# Redesigning an antibody against a DUF5678 domain-containing protein

An arginine, with its long, positively charged side chain, sits in a loop just before a helix in the DUF5678 domain-containing protein from Omnitrophica bacterium. That loop and helix form most of the site facing our binder, an antibody Fv.

Target sequence: MSKFFNPLADVGQLIEPFPGQWVTLSSDKKKVVGHSKRMQTALNQAYNKGVENPFLIKSPDGNIAAFIY

Starting binder: VH: QVQLQQSGPELVKPGASVKMSCKASGYTFTHHSIGWVKQRTGQGLEWIGEIVTLVGKTYYNEKFKDKATLTADKSSNTAYMQLSSLTSEDSAVYFCARIDDGEGVYLAYWGQGTTVTVSS VL: DIELTQSPASLSASVGETVTITCRASGNIDDYLAWYQQKQGKSPQLLVYKASNLADGVPSRFSGSGSGTQYSLKINSLQPEDFGSYYCQHSDEEPPFTFGGGTKLEIK

The two are predicted to dock like this:
């Protein structure tokens, strides 16, 4: 049984540590290259690493335990 | 070498709109957001808002959210601010500035300012 | 939103004196504060970022200090070119990036 790559689930794991932040990923979406509450700061972190076309995503705010109960 | 060149002075009537420009050179336009600042004659600096030039996302000071509209044109390296429904309270100098960050946010490069005079 | 209170609103001093301008924040801003100088009819110029880092080309007679809610700009041995207005700005990651009310420095 082959394993299917699921880009949304793999991206979810990459951004999970950064709740409520903008996260920039490498162009192949496999590596975090920046994160910040401020969008431009996350972009600049990517640029400083030589990633000119980062993938930009907002990580959800993350007190899931408070909302699940 | 970083330069922000703002459009010339505007003399306008109450109730009108005005759109001013801020043309950037000497750096990669999409690598920095542009901030806008108001200063009335003899008064202090007021933060208006910021535009993330890569994607056009805007952030406004609540005081200006119904007054100012920020846009950017990546093809011309130009940011714009439009002011609507002008009153005498809008008579001021308006600066654009490149927003730098690294250890906090700061404004190292400023345009020369655009003077808006609202005459009744 | 963070409010910044500068003091004094104005002050007058002689060439060669040392002056201190203060900026008080309504809450802890963790050294995210910038200082600007503005000469009459000119654009503001950055002096200090992150509370204590001197911007490029700024003379060493300028220094920033403080922590928490209380910050200062000190100018040692005032020169004639130092007159003008001084502004602090809250420079945290999240806007709005609010300015203090300013301090007008007049040189005798």
């Amino acid at each position: 049984m082959s394993k299917f790559f699921n880009p949304l689930a793999d991206v979810g794991q990459l951004i999970e540590p950064f709740p409520g932040q903008w996260v920039t990923l490498s162009s192949d979406k496999k590596k975090v290259v920046g994160h910040s509450k401020r969008m431009q700061t996350a972009l600049n972190q990517a640029y400083n690493k030589g990633v000119e076309n980062p993938f930009l995503i907002k990580s959800p705010d993350g007190n899931i335990a408070a909302f699940i109960y | 070498q970083v330069q922000l060149q703002q459009s010339g002075p505007e003399l306008v009537k109450p109730g009108a709109s005005v759109k001013m420009s801020c043309k950037a050179s000497g750096y990669t336009f999409t690598h920095h957001s542009i901030g806008w600042v108001k200063q009335r004659t003899g008064q202090g600096l007021e933060w208006i808002g910021e535009i993330v030039t890569l994607v056009g996302k805007t952030y406004y000071n609540e005081k200006f959210k119904d007054k100012a509209t920020l846009t950017a044109d990546k093809s011309s390296n130009t940011a714009y601010m439009q002011l609507s429904s002008l009153t005498s309270e809008d008579s001021a100098v308006y600066f654009c500035a490149r927003i730098d960050d690294g250890e906090g946010v700061y404004l190292a490069y400023w345009g020369q300012g655009t003077t808006v005079t609202v005459s009744s | 939103d963070i409010e910044l209170t500068q003091s004094p609103a104005s002050l007058s001093a002689s060439v060669g004196e040392t002056v201190t301008i203060t900026c008080r924040a309504s809450g802890n801003i963790d050294d995210y504060l910038a200082w600007y100088q503005q000469k009459q009819g000119k654009s503001p110029q950055l002096l200090v970022y992150k509370a204590s880092n001197l911007a490029d080309g700024v003379p060493s007679r300028f220094s920033g200090s403080g922590s928490g809610t209380q910050y200062s700009l000190k100018i040692n041995s005032l020169q004639p070119e130092d007159f003008g207005s001084y502004y602090c700005q809250h420079s945290d990651e999240e806007p709005p990036f609010t300015f203090g009310g300013g301090t007008k420095l007049e040189i005798k």

Every structure and effect below comes from computer prediction rather than measurement. Numbering runs sequentially along each chain. Each round modifies the reference, the best design so far, and is compared with it.

At the start, target Arg38 forms salt bridges with heavy-chain Glu50 and Asp101. CDR-H2 lies against target Met39 and Leu43, while CDR-H1 meets target Gln40, Tyr47 and Glu52.

## Round 1: heavy-chain S33A and Y59F

How would this pair change engagement with the target?

Result: Predicted engagement strengthens, and both substitutions enter the reference.

Each removes a hydroxyl. In CDR-H1, Ala33 gives up serine's hydrogen bond to target Arg38 but keeps its packing and backbone hydrogen bond with target Gln40. In CDR-H2, Phe59 settles against target Met39, which tyrosine only grazed. Heavy-chain Val52 also gains contact with target Gln40. Better nonpolar packing may outweigh the lost bond.

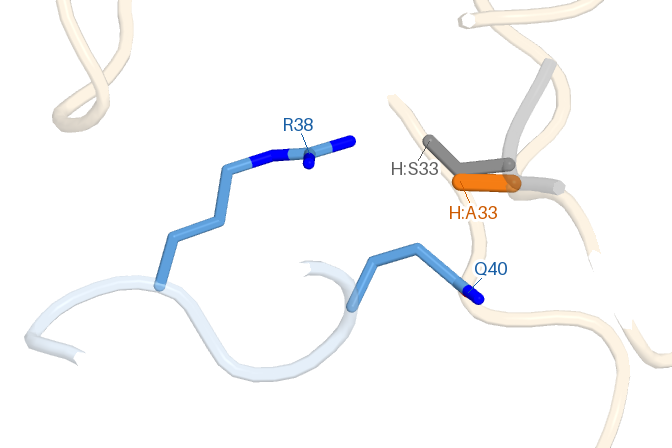
Heavy-chain S33A beside target Arg38 and Gln40, with the old side chain gray, the new one orange and target residues blue. Each close-up shows one of several predicted models, with close polar atoms joined by dashes; the description keeps to bonds found in a majority of the models.

## Round 2: heavy-chain H31L and D101L

What happens to binding with these two leucines?

Result: Predicted binding deteriorates sharply, so the reference stays.

His31 in CDR-H1 hydrogen-bonds to target Glu52, and Asp101 in CDR-H3 makes polar contacts with target Arg38, Thr41 and Asn44. Leucine side chains can do neither job, a possible cause of the decline. The variant has no reliable bound structure to inspect.

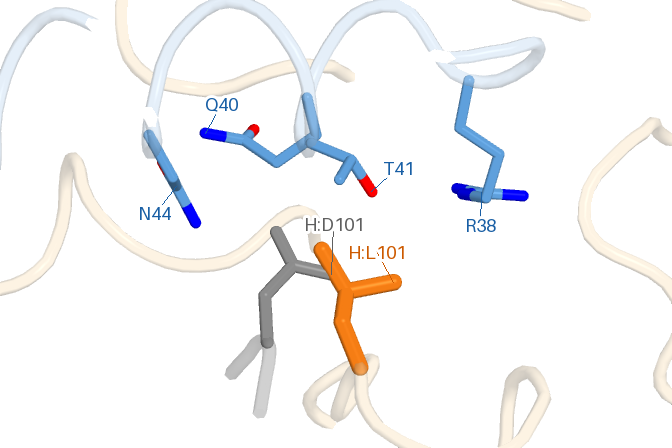
Heavy-chain D101L with target Arg38, Gln40, Thr41 and Asn44.

## Round 3: heavy-chain H31K, L54Y and G56S

What do these substitutions do to binding?

Result: They strengthen predicted binding, and all three are carried forward.

Lys31 turns histidine's hydrogen bond with target Glu52 into a salt bridge, still resting on target Tyr47. In CDR-H2, Tyr54 keeps leucine's packing on target Leu43 and adds a hydrogen bond to the backbone of target Pro54. Position 56 makes no lasting contact before or after. The new polar links plausibly outweigh heavy-chain Thr30's lost bond to target Tyr47 and Asp101's lost packing on target Thr41.

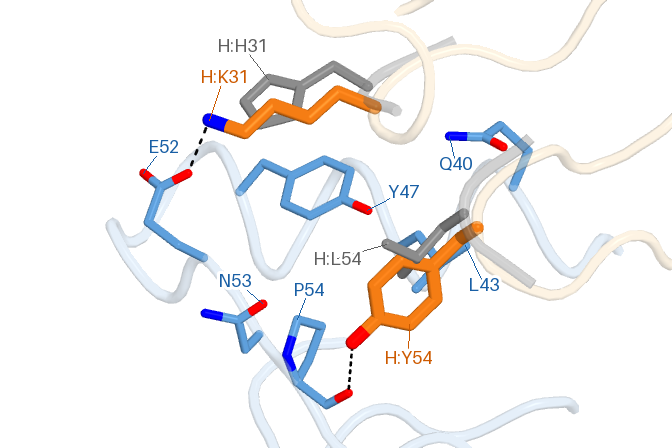
Heavy-chain H31K and L54Y with target Gln40, Leu43, Tyr47, Glu52 and Pro54.

## Round 4: heavy-chain Y54V and F59I

How does binding shift, if at all, with this CDR-H2 pair?

Result: It shifts downward in the prediction, and neither is kept.

Val54 packs against target Leu43 and Tyr47 but cannot hydrogen-bond to target Pro54. Ile59 lacks phenylalanine's contact with target Met39. Heavy-chain Lys31 also loses its salt bridge, and new backbone bonds to the target helix apparently do not compensate.

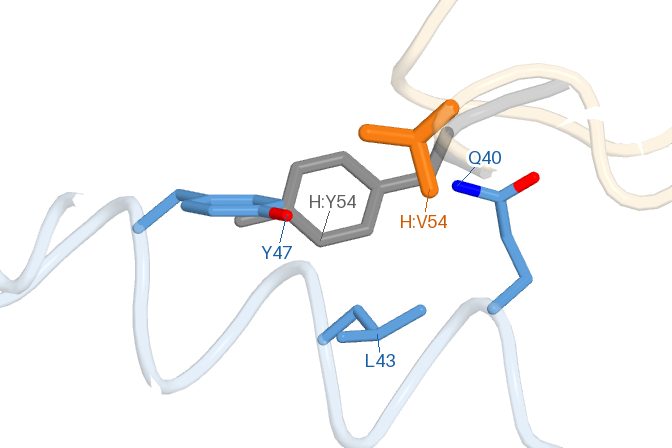
Heavy-chain Y54V near target Gln40, Leu43 and Tyr47, with the old binder laid onto the new pose.

## Round 5: heavy-chain K57Q and I99Y

Do these substitutions help or harm binding?

Result: They are predicted to help, and both join the reference.

Gln57 in CDR-H2 packs on target Met39 as lysine did, without the charge. Tyr99 in CDR-H3, like isoleucine, only brushes target Arg38. The main change is nearby: the backbones of heavy-chain Asp100, Asp101 and Gly102 now hydrogen-bond to target Asn44. Asp101 loses its salt bridge and side-chain bond to that asparagine, and heavy-chain Val52 leaves target Gln40. A better-seated CDR-H3 may explain the gain, though neither substitution can be credited alone.

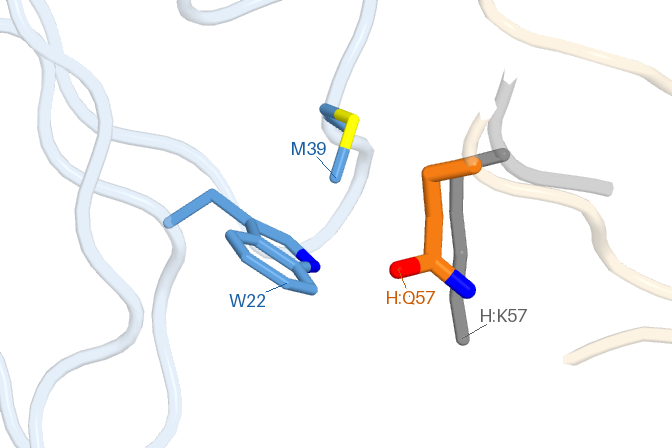
Heavy-chain K57Q beside target Trp22 and Met39.

## Round 6: heavy-chain G102D and light-chain F97I

How would these changes affect engagement?

Result: Modelled engagement weakens, and the reference stands.

With Asp102, the CDR-H3 backbone loses its bonds to target Asn44 and Thr41, despite a restored side-chain bond from Asp101. Glycine may permit a turn that aspartate resists. In CDR-L3, Ile97 also loses phenylalanine's packing against target Arg38.

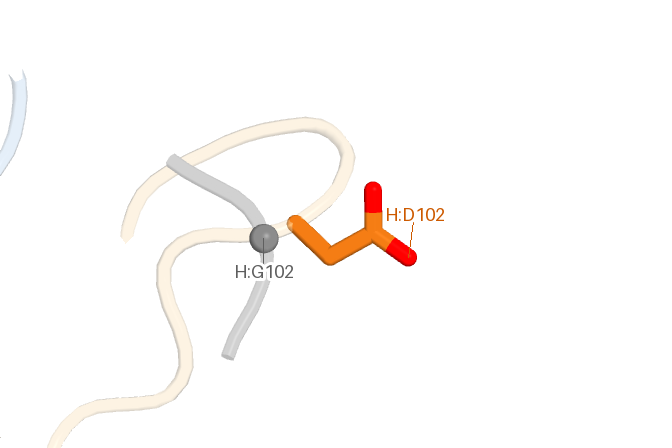
Heavy-chain G102D, with no target residue close enough to draw.

## Round 7: heavy-chain F59W and D101E

What happens to binding with these larger side chains?

Result: Predicted binding stays about level, so the reference is retained.

Trp59 packs on target Met39 just as phenylalanine did. Glu101 preserves the bond to target Asn44, which uses the binder's backbone and so need not depend on side-chain length.

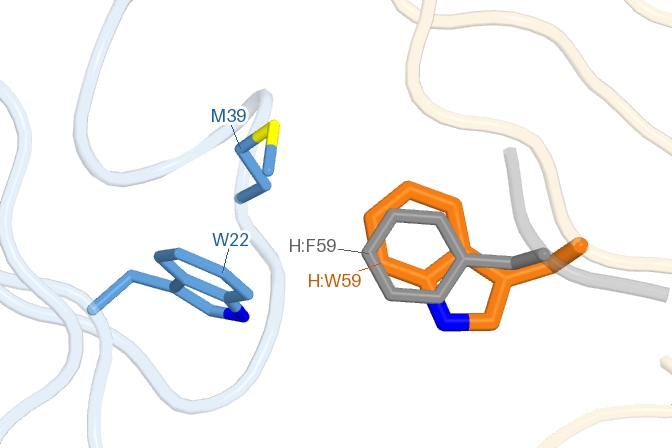
Heavy-chain F59W beside target Trp22 and Met39.

## Round 8: heavy-chain T30R and A33V

What does this CDR-H1 pair do to binding?

Result: It weakens predicted binding and is dropped.

Where threonine skimmed target Tyr47, Arg30 gains a salt bridge and hydrogen bond with target Glu52. Val33 still touches target Gln40 but loses its backbone bond there, and heavy-chain Asp100 loses its bond to target Asn44. Branched valine may crowd the helix, costing more than the salt bridge brings.

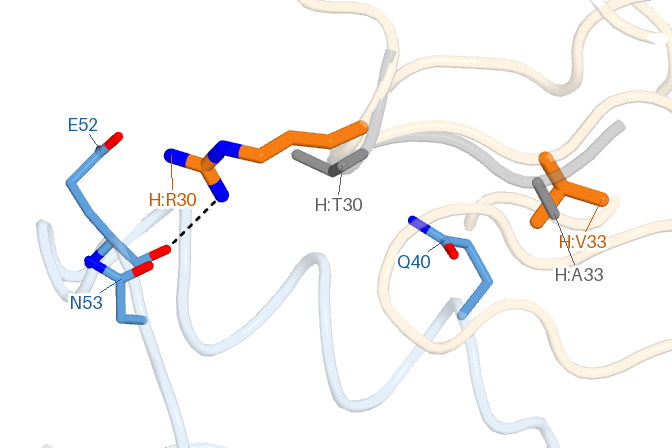
Heavy-chain T30R and A33V with target Gln40, Glu52 and Asn53.

## Round 9: heavy-chain A33L, Q57R and G104T

Which way, if any, does binding move with these three?

Result: Predicted binding falls steeply, and none is adopted.

No dependable pose emerges. In the reference, Ala33 sits against target Gln40, Gln57 against target Met39, and CDR-H3 Gly104 near target Gln40 and Asn44. Every replacement is larger, so crowding is plausible.

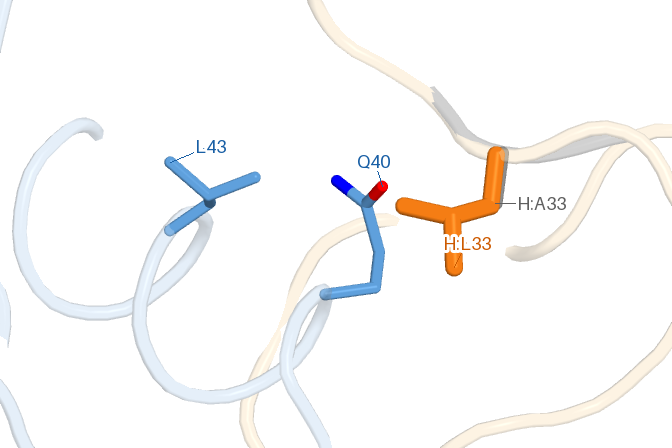
Heavy-chain A33L near target Gln40 and Leu43, with the variant laid onto the earlier pose.

## Round 10: heavy-chain A33Q and Y54H

Is this pair a help or a harm?

Result: It does great harm in the prediction, leaving the reference unchanged.

The placement is too uncertain to read contacts. Glutamine again adds bulk beside target Gln40. Histidine is shorter than Tyr54, which in this reference spans target Leu43, Asn53 and Pro54. Either could be responsible.

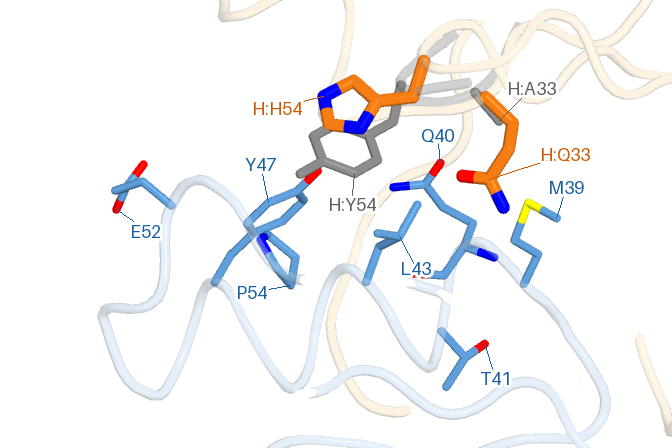
Heavy-chain Y54H and A33Q near target Gln40, Leu43 and Pro54, with the variant laid onto the earlier pose.

## Round 11: heavy-chain Y54W and light-chain S91Y

How would these aromatic residues alter engagement?

Result: Computed engagement weakens greatly, and both are discarded.

Trp54 keeps contact with target Leu43 and Asn53 but loses target Pro54, suggesting that a ring alone cannot replace tyrosine. In CDR-L3, Tyr91 loses serine's backbone bond to target Arg38, although heavy-chain Gly104 gains one.

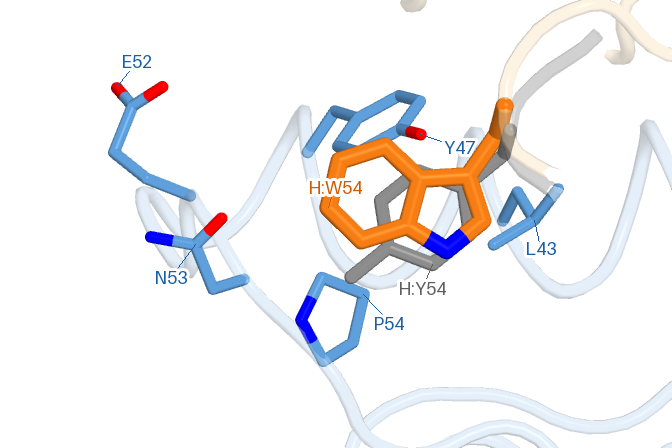
Heavy-chain Y54W with target Leu43, Asn53 and Pro54.

## Round 12: heavy-chain D100Y and light-chain F97W

What happens to binding when both CDR3 loops gain bulk?

Result: Predicted binding drops heavily, and the reference holds.

Tyr100 makes no stable contact, and the CDR-H3 backbone bonds to target Asn44 and Thr41 disappear. Trp97 only grazes target Arg38, where phenylalanine packed. The larger rings may unseat these loops.

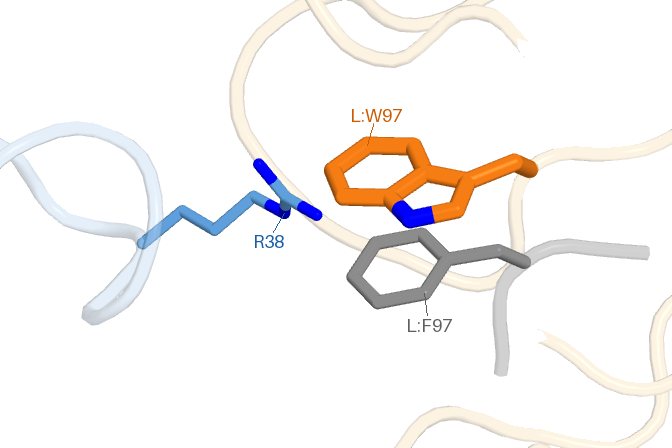
Light-chain F97W beside target Arg38.

## Round 13: heavy-chain H32N and V52Q, light-chain S91Y

What does this combination do to binding?

Result: It weakens predicted binding severely and is set aside.

No trustworthy pose is available. His32 in CDR-H1 has only marginal contact with target Gln40, whereas Val52 in CDR-H2 packs on target Met39 and Ser91 bonds to target Arg38. Polar glutamine may suit the methionine poorly, but Tyr91 is also suspect after round 11.

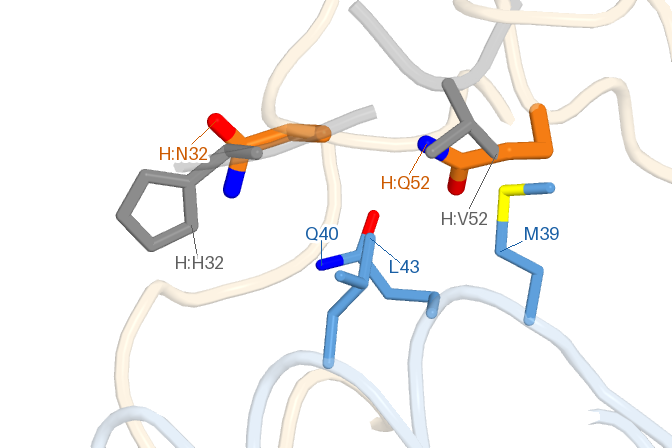
Heavy-chain V52Q and H32N with target Met39, Gln40 and Leu43.

## Round 14: heavy-chain Y54M and V105L

Does binding shift with this pair?

Result: It shifts far downward in the prediction, so neither is carried forward.

Met54 leaves target Asn53 and Pro54 to lie along target Leu43, Asn44 and Tyr47. Leu105 in CDR-H3 retains valine's packing on target Arg38. The binder moves, breaking the salt bridges of heavy-chain Lys31 and Glu50. The partial echo of round 4 suggests that Tyr54 helps fix the pose.

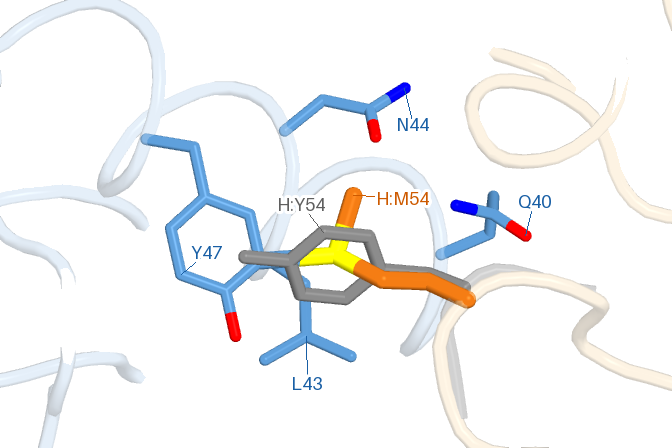
Heavy-chain Y54M near target Leu43, Asn44 and Tyr47, with the old binder laid onto the new pose.

## Round 15: heavy-chain G102D and light-chain E93L

Do these changes help or harm?

Result: They harm predicted binding greatly, and the reference remains.

Asp102 again loses glycine's bond to target Asn44. In CDR-L3, Leu93 keeps contact with target Lys37 and adds target Gly20, but removes a negative charge beside that lysine. Heavy-chain Val55 loses target Leu56. These changes do not clearly explain so large a drop.

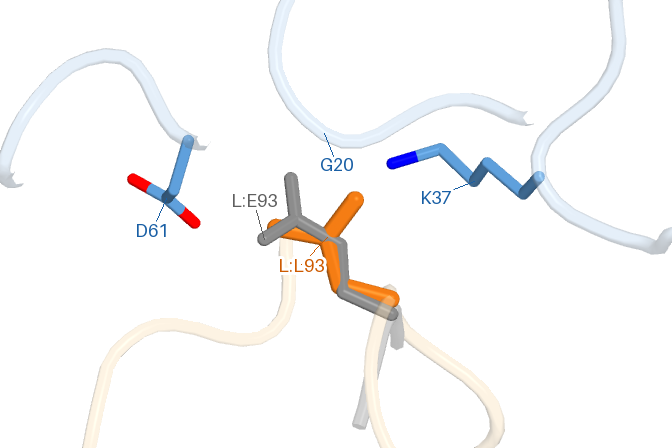
Light-chain E93L near target Gly20, Lys37 and Asp61, with the old binder laid onto the new pose.

## Round 16: heavy-chain V52M and light-chain S91T

How would this pair change engagement?

Result: Predicted engagement falls sharply, and neither is kept.

The variant cannot be placed confidently. Methionine preserves valine's nonpolar character beside target Met39, and threonine preserves serine's hydroxyl near target Arg38. Both are larger, so space may be limiting at either site.

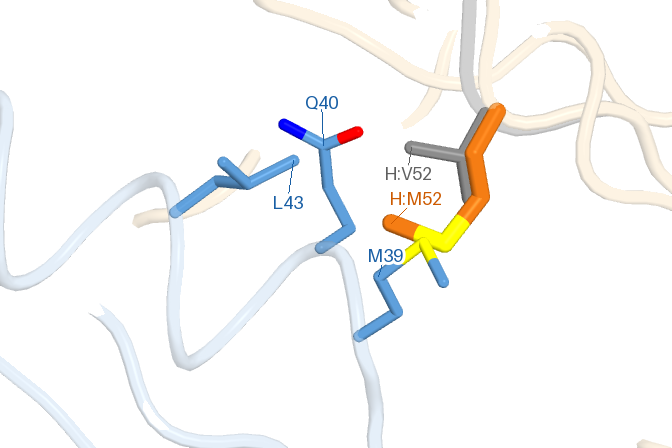
Heavy-chain V52M near target Met39, Gln40 and Leu43, with the variant laid onto the earlier pose.

## Round 17: heavy-chain K31R and F59L, light-chain E93D

What happens to binding with these three?

Result: It stays roughly level in the prediction, and the reference is unchanged.

Arg31 keeps lysine's contacts with target Gln40 and Tyr47 but loses the salt bridge. Leu59 loses target Met39, while Asp93 still packs on target Lys37. Both lost contacts appear dispensable here.

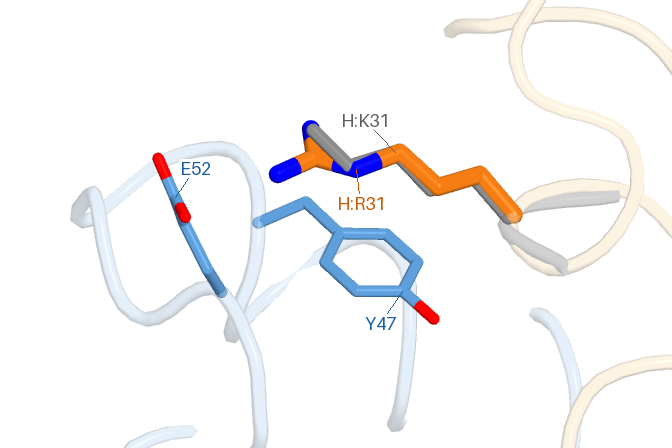
Heavy-chain K31R beside target Tyr47 and Glu52.

## The resulting design

The round 5 design is best overall, with a confidently modelled interface and far stronger predicted binding than the start. It carries heavy-chain H31K, S33A, L54Y, G56S, K57Q, Y59F and I99Y.

Final sequence: VH: QVQLQQSGPELVKPGASVKMSCKASGYTFTKHAIGWVKQRTGQGLEWIGEIVTYVSQTFYNEKFKDKATLTADKSSNTAYMQLSSLTSEDSAVYFCARYDDGEGVYLAYWGQGTTVTVSS VL: DIELTQSPASLSASVGETVTITCRASGNIDDYLAWYQQKQGKSPQLLVYKASNLADGVPSRFSGSGSGTQYSLKINSLQPEDFGSYYCQHSDEEPPFTFGGGTKLEIK

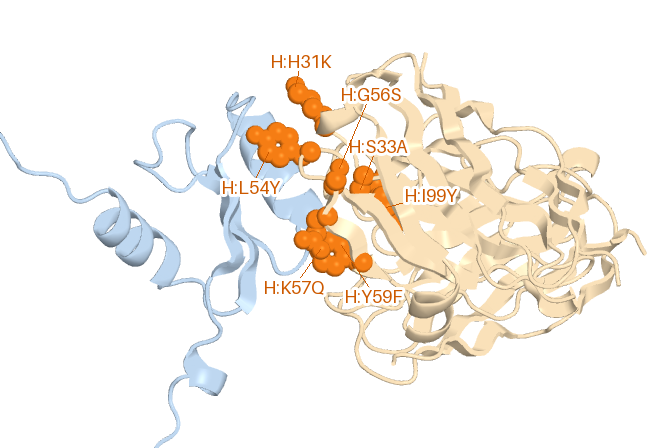
The final complex, with the target pale blue, the binder pale orange and changed side chains as orange spheres.

## What this target wants

Because substitutions come in groups, individual preferences are inferences.

On the heavy-chain side, the predictions favor small Ala33 against target Gln40, compact nonpolar Val52 against target Met39, and Tyr54 reaching from target Leu43 to the backbone of target Pro54. They favor Asp100 and Gly102 in a CDR-H3 whose backbone bonds to target Asn44 and Thr41. A positive side chain suits position 31, near target Tyr47 and Glu52, while positions 59 and 101 tolerate some variation.

Around target Arg38, they favor keeping heavy-chain Glu50 and Val105 with light-chain Ser91 and Phe97, plus an acidic light-chain residue 93 beside target Lys37.

The predictions argue against enlarging heavy-chain positions 33, 52, 100 and 102 or light-chain position 91, replacing heavy-chain Tyr54, and making heavy-chain positions 31 and 101 both nonpolar.